Client: My target is a bacterial DUF1905 domain-containing protein: MSDHVFHAQVWEHSPDEPGSRHFLTLPADVAEDVAFEAGPRGGFGSVRVEVTVGRSTWRTSLFPDSKAGTFVLPMKKPVRLANDLHAGDTCEVRLTLVGS

The starting nanobody is: EVQLLESGGGLVQPGGSLRLSCAASGFTDDYALESWVRQAPGKGPEWVSGILVALGIPYYARSVKGRFTISRDNSKNTLYLQMNSLRAEDTAVYYCARTSADYVVGYGWSGFEYRGQGTLVTVSS

Structure prediction before any mutation:
Amino acid sequence: MSDHVFHAQVWEHSPDEPGSRHFLTLPADVAEDVAFEAGPRGGFGSVRVEVTVGRSTWRTSLFPDSKAGTFVLPMKKPVRLANDLHAGDTCEVRLTLVGS
Amino acid sequence: EVQLLESGGGLVQPGGSLRLSCAASGFTDDYALESWVRQAPGKGPEWVSGILVALGIPYYARSVKGRFTISRDNSKNTLYLQMNSLRAEDTAVYYCARTSADYVVGYGWSGFEYRGQGTLVTVSS
Repeated sequence: MSDHVFHAQVWEHSPDEPGSRHFLTLPADVAEDVAFEAGPRGGFGSVRVEVTVGRSTWRTSLFPDSKAGTFVLPMKKPVRLANDLHAGDTCEVRLTLVGS
Repeated sequence: EVQLLESGGGLVQPGGSLRLSCAASGFTDDYALESWVRQAPGKGPEWVSGILVALGIPYYARSVKGRFTISRDNSKNTLYLQMNSLRAEDTAVYYCARTSADYVVGYGWSGFEYRGQGTLVTVSS
């Protein structure tokens, strides 16, 4: 399985609403490579991945956003706190596909 | 305490419409996928539709795309399924289900952490 390494900016969805909802958006070229490596996807088209950002490594899903033509990656609070990441910050992301 | 409570099922003629509701309570993880899963008599579960709660991005099985619309009212923590152009093959018990983005997302019950008790939809002349 190939490693995908890229930089992405953390963004927050609807910051005026309760709940902390932070994501990364995969760059278009990375999203294309991930979709090709994953092959045909059933159901909602998510891709299970293992992700490393700074000191954190965890498993999650990439969710397709067809309007943006890419995937979004959840950035949960424990990861953000461990790495002092906030909306607007850029981080290096390493990811690999899991279970394909 | 975590709960999912479905409502809105009933008997409807082919070509008719129904709206299902699922009230969710006790959940704190906004990175969840909420889904509708249906099970016809004598058949295995079939994933119908899902929504990424945080972003409101909807997803549909091919069999219902264009006929069903999923939505969520986050202020009420309530998931909806608007079912239009209903067919006899849509007859099933409809369950709402929820799982974290951190887990493998499956099409049967094994991929969902929580589910409700279901609401029956019968499409018959």

How does it sit?

Consultant: All structures and binding outcomes here are computed rather than measured. Numbering runs sequentially along each chain.

In CDR1, Tyr31 hydrogen-bonds to the backbone of target Ser20, His22 and Met75. In CDR2, Leu55 nestles against target Trp11, His13, Phe23 and Val72, while Tyr59 meets target Phe44 and Pro64. In CDR3, Ser100 and Asp102 engage target Lys76. Each variant is compared with the baseline, the best design so far.

Client: Would swapping the baseline for I57N/D102S improve predicted binding?

Consultant: No, it's a predicted setback. Binder Asp102 hydrogen-bonds to target Thr60 and forms a salt bridge with Lys76, and the short, neutral serine does neither. Asn57 also loses isoleucine's packing against target Asp65. Either edit could be responsible.

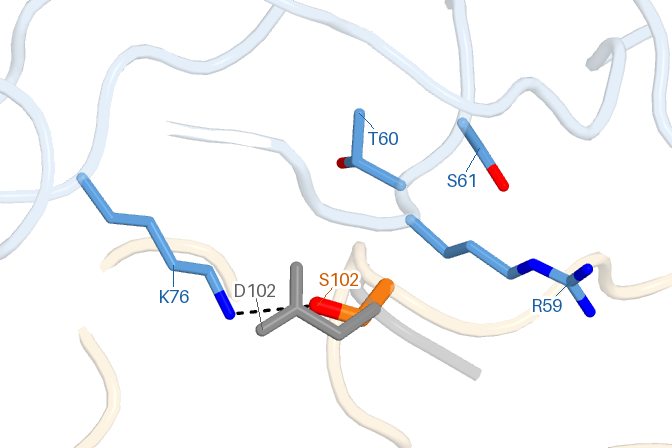
D102S is shown near target Arg59, Thr60, Ser61 and Lys76, with the old side chain gray, the new one orange and target residues blue. These views use one predicted model apiece and draw its polar contacts as dashes; the text follows the consensus of the predictions, so the two can differ.

Client: My colleague expects L55V/I57K to bind more poorly. Is that so?

Consultant: Yes, it's predicted to bind far more poorly. The shorter Val55 keeps target His13 and Phe23 but misses Trp11 and Val72, and Lys57 only grazes target Asp65 despite its opposite charge. Binder Ala54 also loses its contacts with target His13 and Phe23.

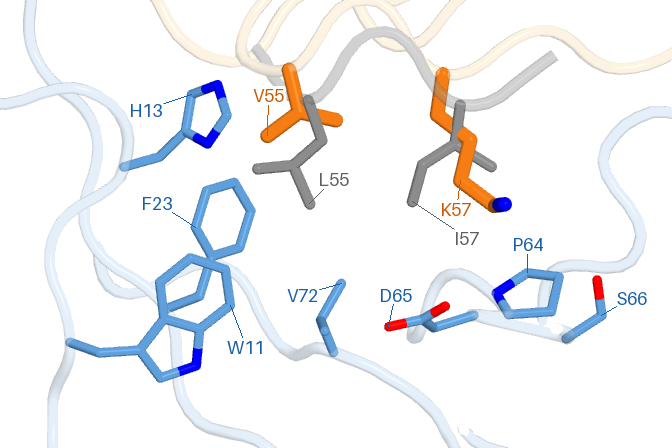
L55V/I57K is shown with target Trp11, His13, Phe23, Asp65 and Val72.

Client: Does L55V/A101S/V105L leave the target more firmly bound in the model?

Consultant: No, less firmly, by the prediction. Ser101 preserves alanine's contacts with target Ser61 and Phe63, and Leu105 gains target Phe44, but Val55 falls short of target Val72. That lost reach may be the cost, though no edit is isolated.

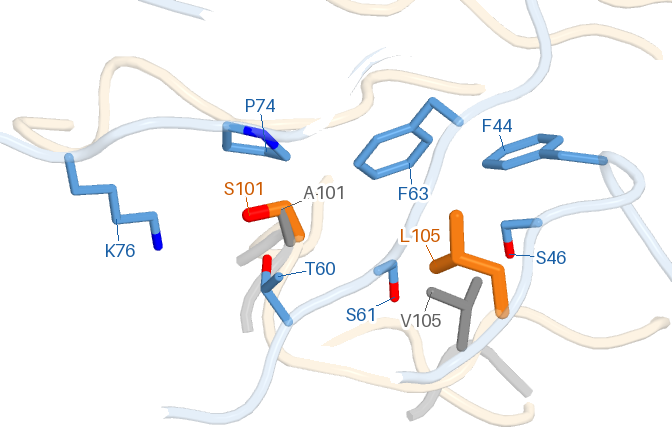
A101S/V105L is shown with target Phe44, Ser46, Ser61 and Phe63.

Client: Is L55Q expected to hold onto the target as well as the baseline?

Consultant: No, it's predicted to hold on far less well. This variant has no reliable placement on the target, so its contacts can't be read. Polar glutamine probably suits the largely aromatic patch around target Trp11 and Phe23 much less than leucine does.

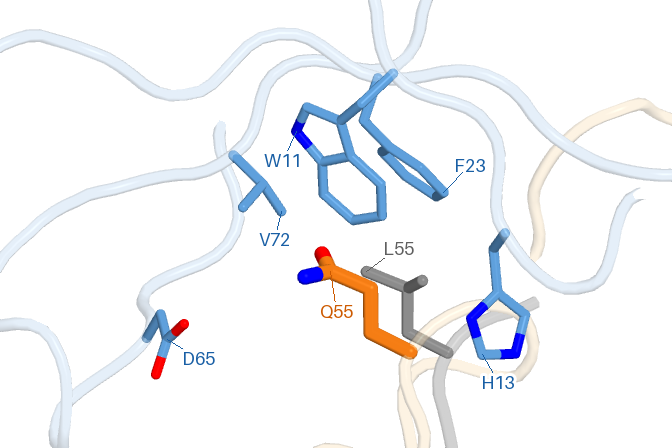
L55Q is shown with target Trp11, His13, Phe23 and Val72.

Client: Can you tell me whether D30Y damages the interface?

Consultant: No, predicted binding holds about level. Tyr30 keeps aspartate's contact with target Arg21 and adds Gly19, but touching more of this loop brings no evident benefit. The baseline stays.

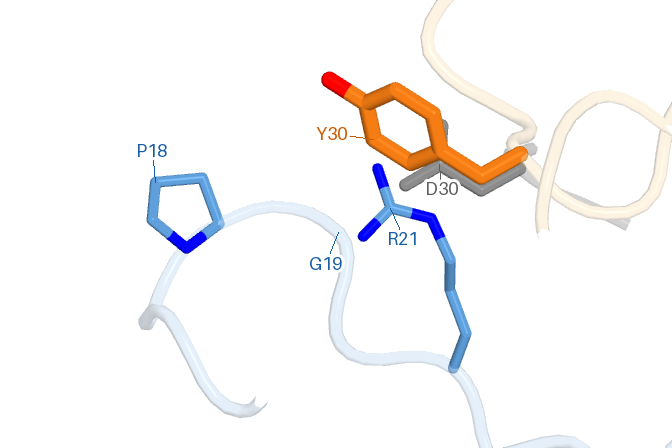
D30Y is shown with target Pro18, Gly19 and Arg21.

Client: If the binder carried A54L, would predicted binding get stronger?

Consultant: No, it's expected to weaken instead. Leu54 retains alanine's contacts with target His13, Arg21 and Phe23, but binder Asp30 and Tyr31 both lose their packing against that arginine. The larger side chain may nudge it away from CDR1.

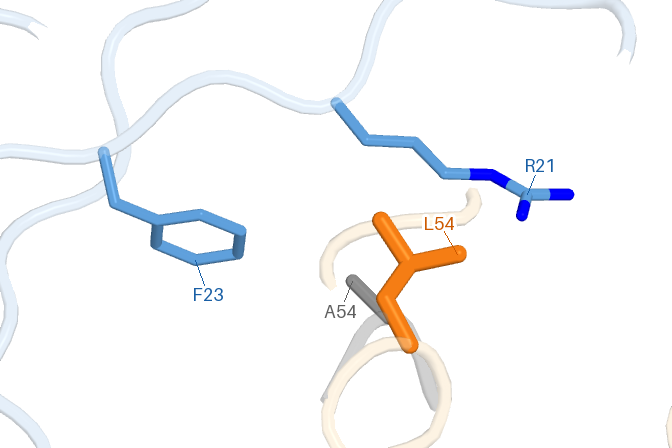
A54L is shown with target Arg21 and Phe23.

Client: Would switching to V104P improve our design?

Consultant: Yes, it's a predicted improvement, and becomes the baseline. Valine and proline both merely brush target Arg48, so local contacts don't explain it. Proline restricts the backbone and may steady CDR3. Elsewhere, binder Tyr31 gains packing against target Ser20.

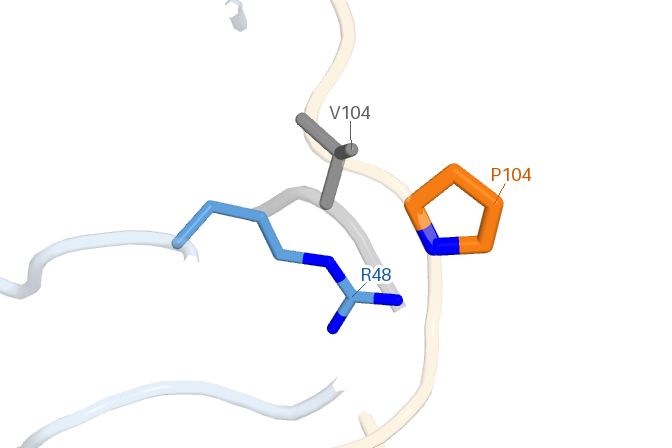
V104P is shown with target Arg48.

Client: Is D29G/L33M/Y59M a poorer binder, as my colleague expects?

Consultant: Yes, far poorer in the prediction. Gly29 gives up the salt bridge to target Lys76. Met59 still touches target Phe44 and Pro64 but loses tyrosine's hydrogen bond to the Pro64 backbone, and binder Tyr31 lets go of target Ser20. Met33 adds target Phe63, apparently too little to compensate.

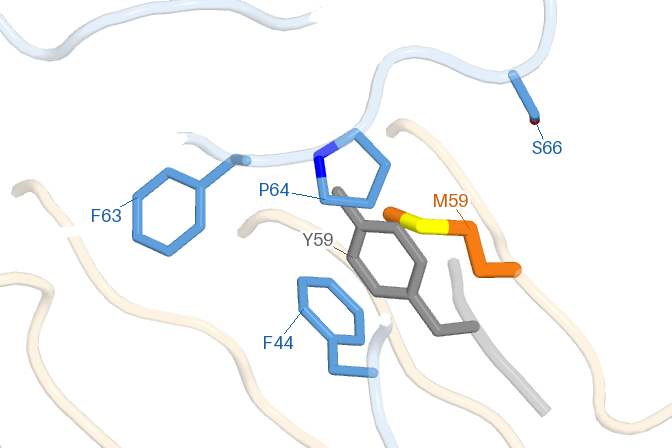
Y59M is shown with target Phe44, Phe63, Pro64 and Ser66.

Client: I'm curious whether D29F/A101V gives a firmer modelled grip.

Consultant: Yes, the modelled grip is firmer, and both edits carry forward. Val101 keeps target Phe63 and adds Pro74, while its backbone hydrogen bonding shifts from target Arg48 and Ser61 to Thr60. Phe29 loses the salt bridge to target Lys76 and finds no lasting partner, and binder Leu55 slips off target Val72. Fuller hydrophobic packing by valine plausibly outweighs these losses, but the edits come together.

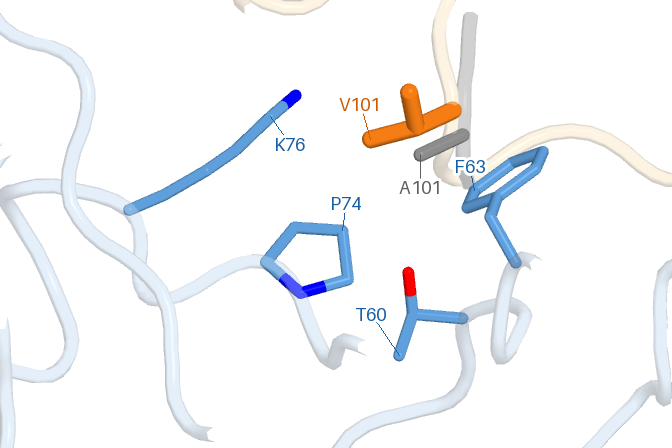
A101V is shown with target Thr60, Phe63, Pro74 and Lys76.

Client: Should we expect D30G/L55T/I57F to hold on as well as before?

Consultant: No, its predicted hold is much weaker. Smaller, more polar Thr55 keeps only target Phe23, losing Trp11 and His13, and binder Ser100 loses its hydrogen bond to target Lys76. Phe57 adds target Val72, while Gly30, like the aspartate, makes little contact. I suspect mainly the loss of leucine.

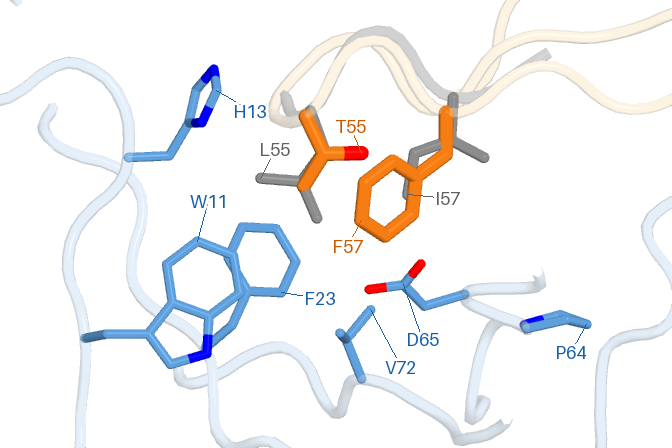
L55T/I57F is shown with target Trp11, His13, Phe23, Asp65 and Val72.

Client: Does Y59F damage the interface?

Consultant: Yes, binding is predicted to suffer. The ring still rests against target Phe44 and Pro64, but the hydrogen bond to the Pro64 backbone disappears. Since only a hydroxyl is removed, that bond very likely matters.

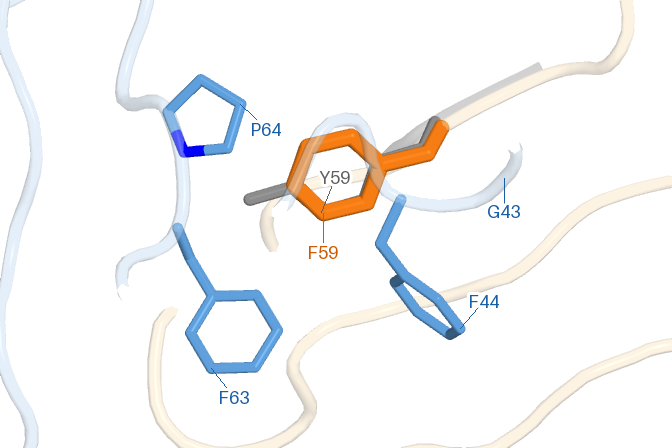
Y59F is shown with target Gly43, Phe44, Phe63 and Pro64.

Client: With L33M/I51Y/Y59N, would computed binding strengthen?

Consultant: No, computed binding weakens sharply. Asn59 keeps the bond to target Pro64 and adds bonds to Ser66, but it and Met33 both lose target Phe44, and Tyr51 makes no stable contact. Binder Ser100 and Asp102 also lose hydrogen bonds to target Lys76 and Arg48, respectively. Although binder Phe112 picks up target Phe44, the new contacts seem a poor substitute for the old packing.

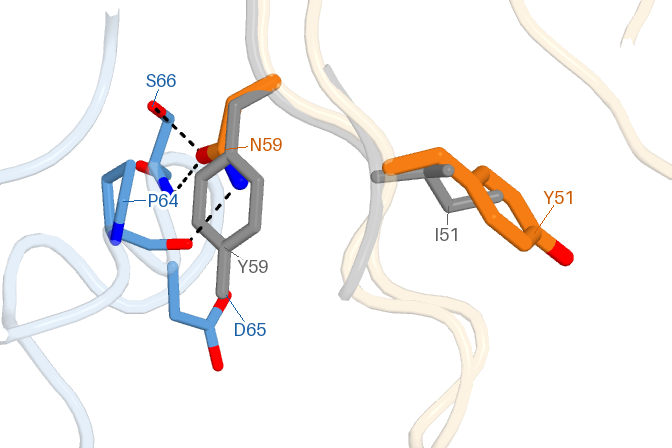
I51Y/Y59N is shown with target Pro64, Asp65 and Ser66, the old binder laid onto the new pose.

Client: Would replacing the baseline with F29D/I57L/Y103K be a step up?

Consultant: Yes, it's a predicted improvement, and all three edits enter the baseline. Asp29 only skims target Lys76, Leu57 lies against target Asp65 as isoleucine does, and Lys103, like tyrosine, hardly meets target Arg48. Binder Phe112 gains packing against target Phe44, but the edited residues' contacts don't explain the gain.

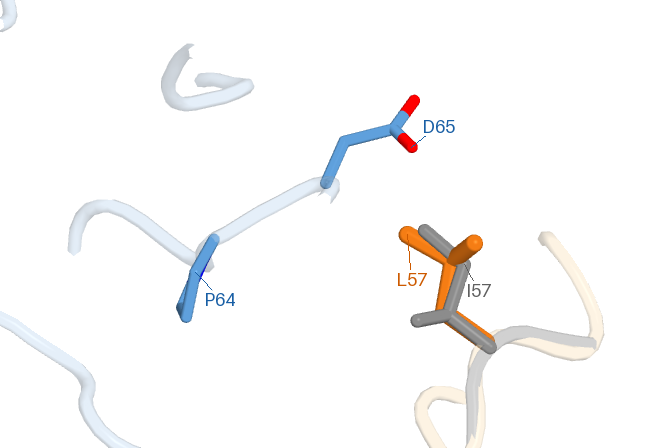
I57L is shown with target Pro64 and Asp65.

Client: For L57K/Y59M/V101M, my colleague expects poorer binding. Your opinion?

Consultant: The prediction agrees, by a wide margin. Lys57 forms a salt bridge with target Asp65, and Met101 retains target Phe63 and Pro74. However, Met59 loses both packing and hydrogen bonding with target Pro64, and binder Asp30 and Tyr31 lose their bonds to target Ser20. Removing Tyr59 is a plausible cause, though not isolated here.

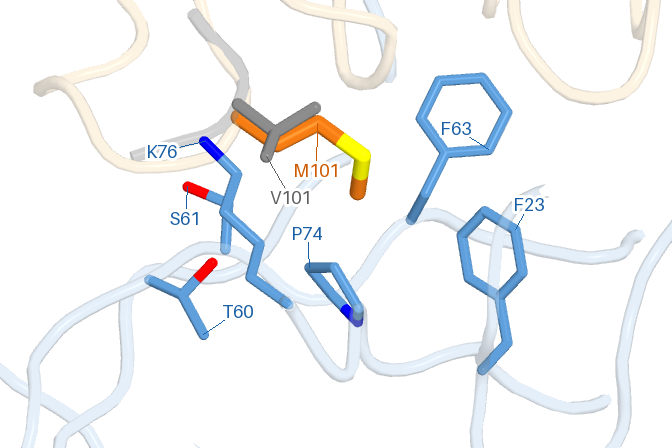
V101M is shown with target Thr60, Ser61, Phe63 and Pro74.

Client: Is S35T/L55E predicted to leave the target bound more firmly?

Consultant: No, much less firmly in the model. Thr35, like serine, scarcely reaches target Phe44. Glu55 loses target His13 and puts a charge against Trp11 and Phe23, where shedding water is probably costly. Binder Asp30 gains a salt bridge to target Arg21, but CDR1's bonds to target Ser20 disappear.

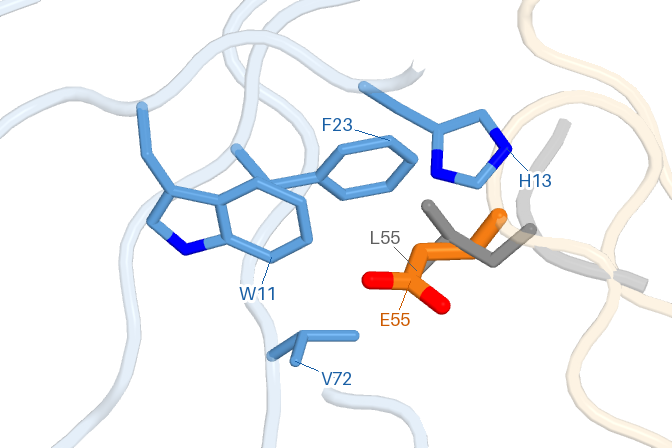
L55E is shown with target Trp11, His13, Phe23 and Val72.

Client: Does A54E hold on as well as the baseline in the model?

Consultant: No, it's predicted to hold on less well. Glu54 keeps target Arg21 and Phe23 and adds a backbone hydrogen bond to His13. Binder Asp30 pairs with target Arg21, yet it and binder Tyr31 lose their bonds to target Ser20. As with leucine, extra bulk here seems to disturb CDR1.

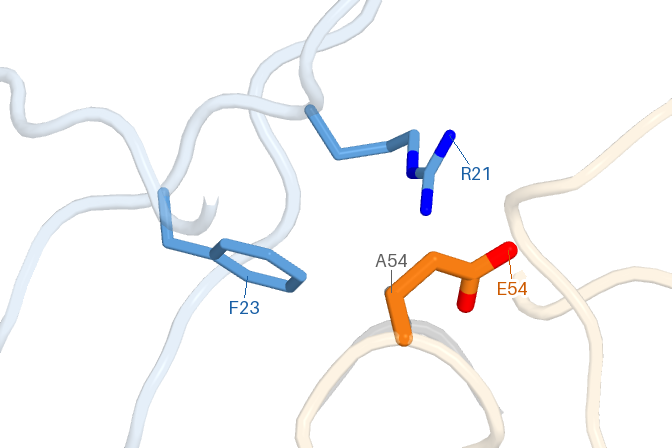
A54E is shown with target Arg21 and Phe23.

Client: Would D30T/Y31E/L33F harm the interface?

Consultant: Yes, predicted binding suffers greatly. Glu31 forms a salt bridge with target Arg21 but forfeits tyrosine's hydrogen bonds to the target backbone and its packing against Phe23, Pro74 and Lys76. Binder Ser100 and Asp102 lose hydrogen bonds too. Thr30 bonds to target Gly19 instead of Ser20, and Phe33 keeps leucine's partners, so losing Tyr31 looks the likeliest cause.

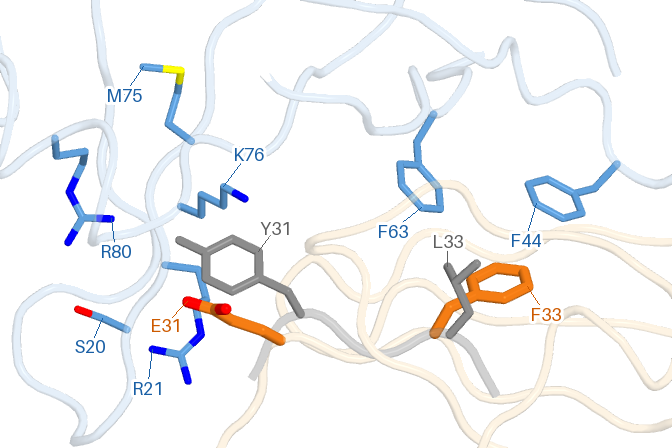
Y31E/L33F is shown with target Ser20, Arg21, Phe44, Phe63, Met75 and Lys76.

Client: Which design comes out best overall?

Consultant: The one carrying I57L/A101V/Y103K/V104P relative to the start: EVQLLESGGGLVQPGGSLRLSCAASGFTDDYALESWVRQAPGKGPEWVSGILVALGLPYYARSVKGRFTISRDNSKNTLYLQMNSLRAEDTAVYYCARTSVDKPVGYGWSGFEYRGQGTLVTVSS

It's predicted to bind far better than the starting design, with a confidently modelled interface.

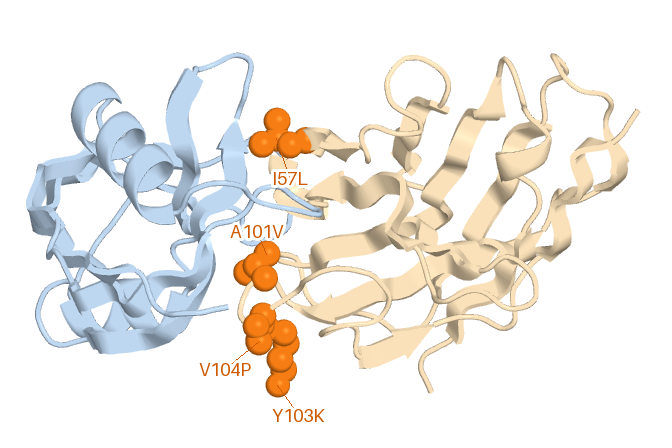
The final complex is shown with the target pale blue, the binder pale orange and side chains that differ from the start as orange spheres.

Client: So what does this target want from a binder?

Consultant: The predictions favor hydrophobic packing combined with hydrogen bonds to the target's backbone. Binder Tyr31 and Tyr59 supply both. Leu55 suits the patch of target Trp11, His13 and Phe23, with a small Ala54 beside it. Binder Leu33, Trp47 and Phe112 help cover target Phe44, while polar Ser100 and acidic Asp102 hold target Lys76. In CDR3, proline is favored at 104, and probably valine at 101, against target Phe63 and Pro74.

They argue against shorter, polar or charged replacements for binder Leu55, bulk at 54, and removing Tyr59's hydroxyl. Combined edits also caution against replacing Tyr31 or Asp102, or counting on a new salt bridge to repay the loss of these anchors.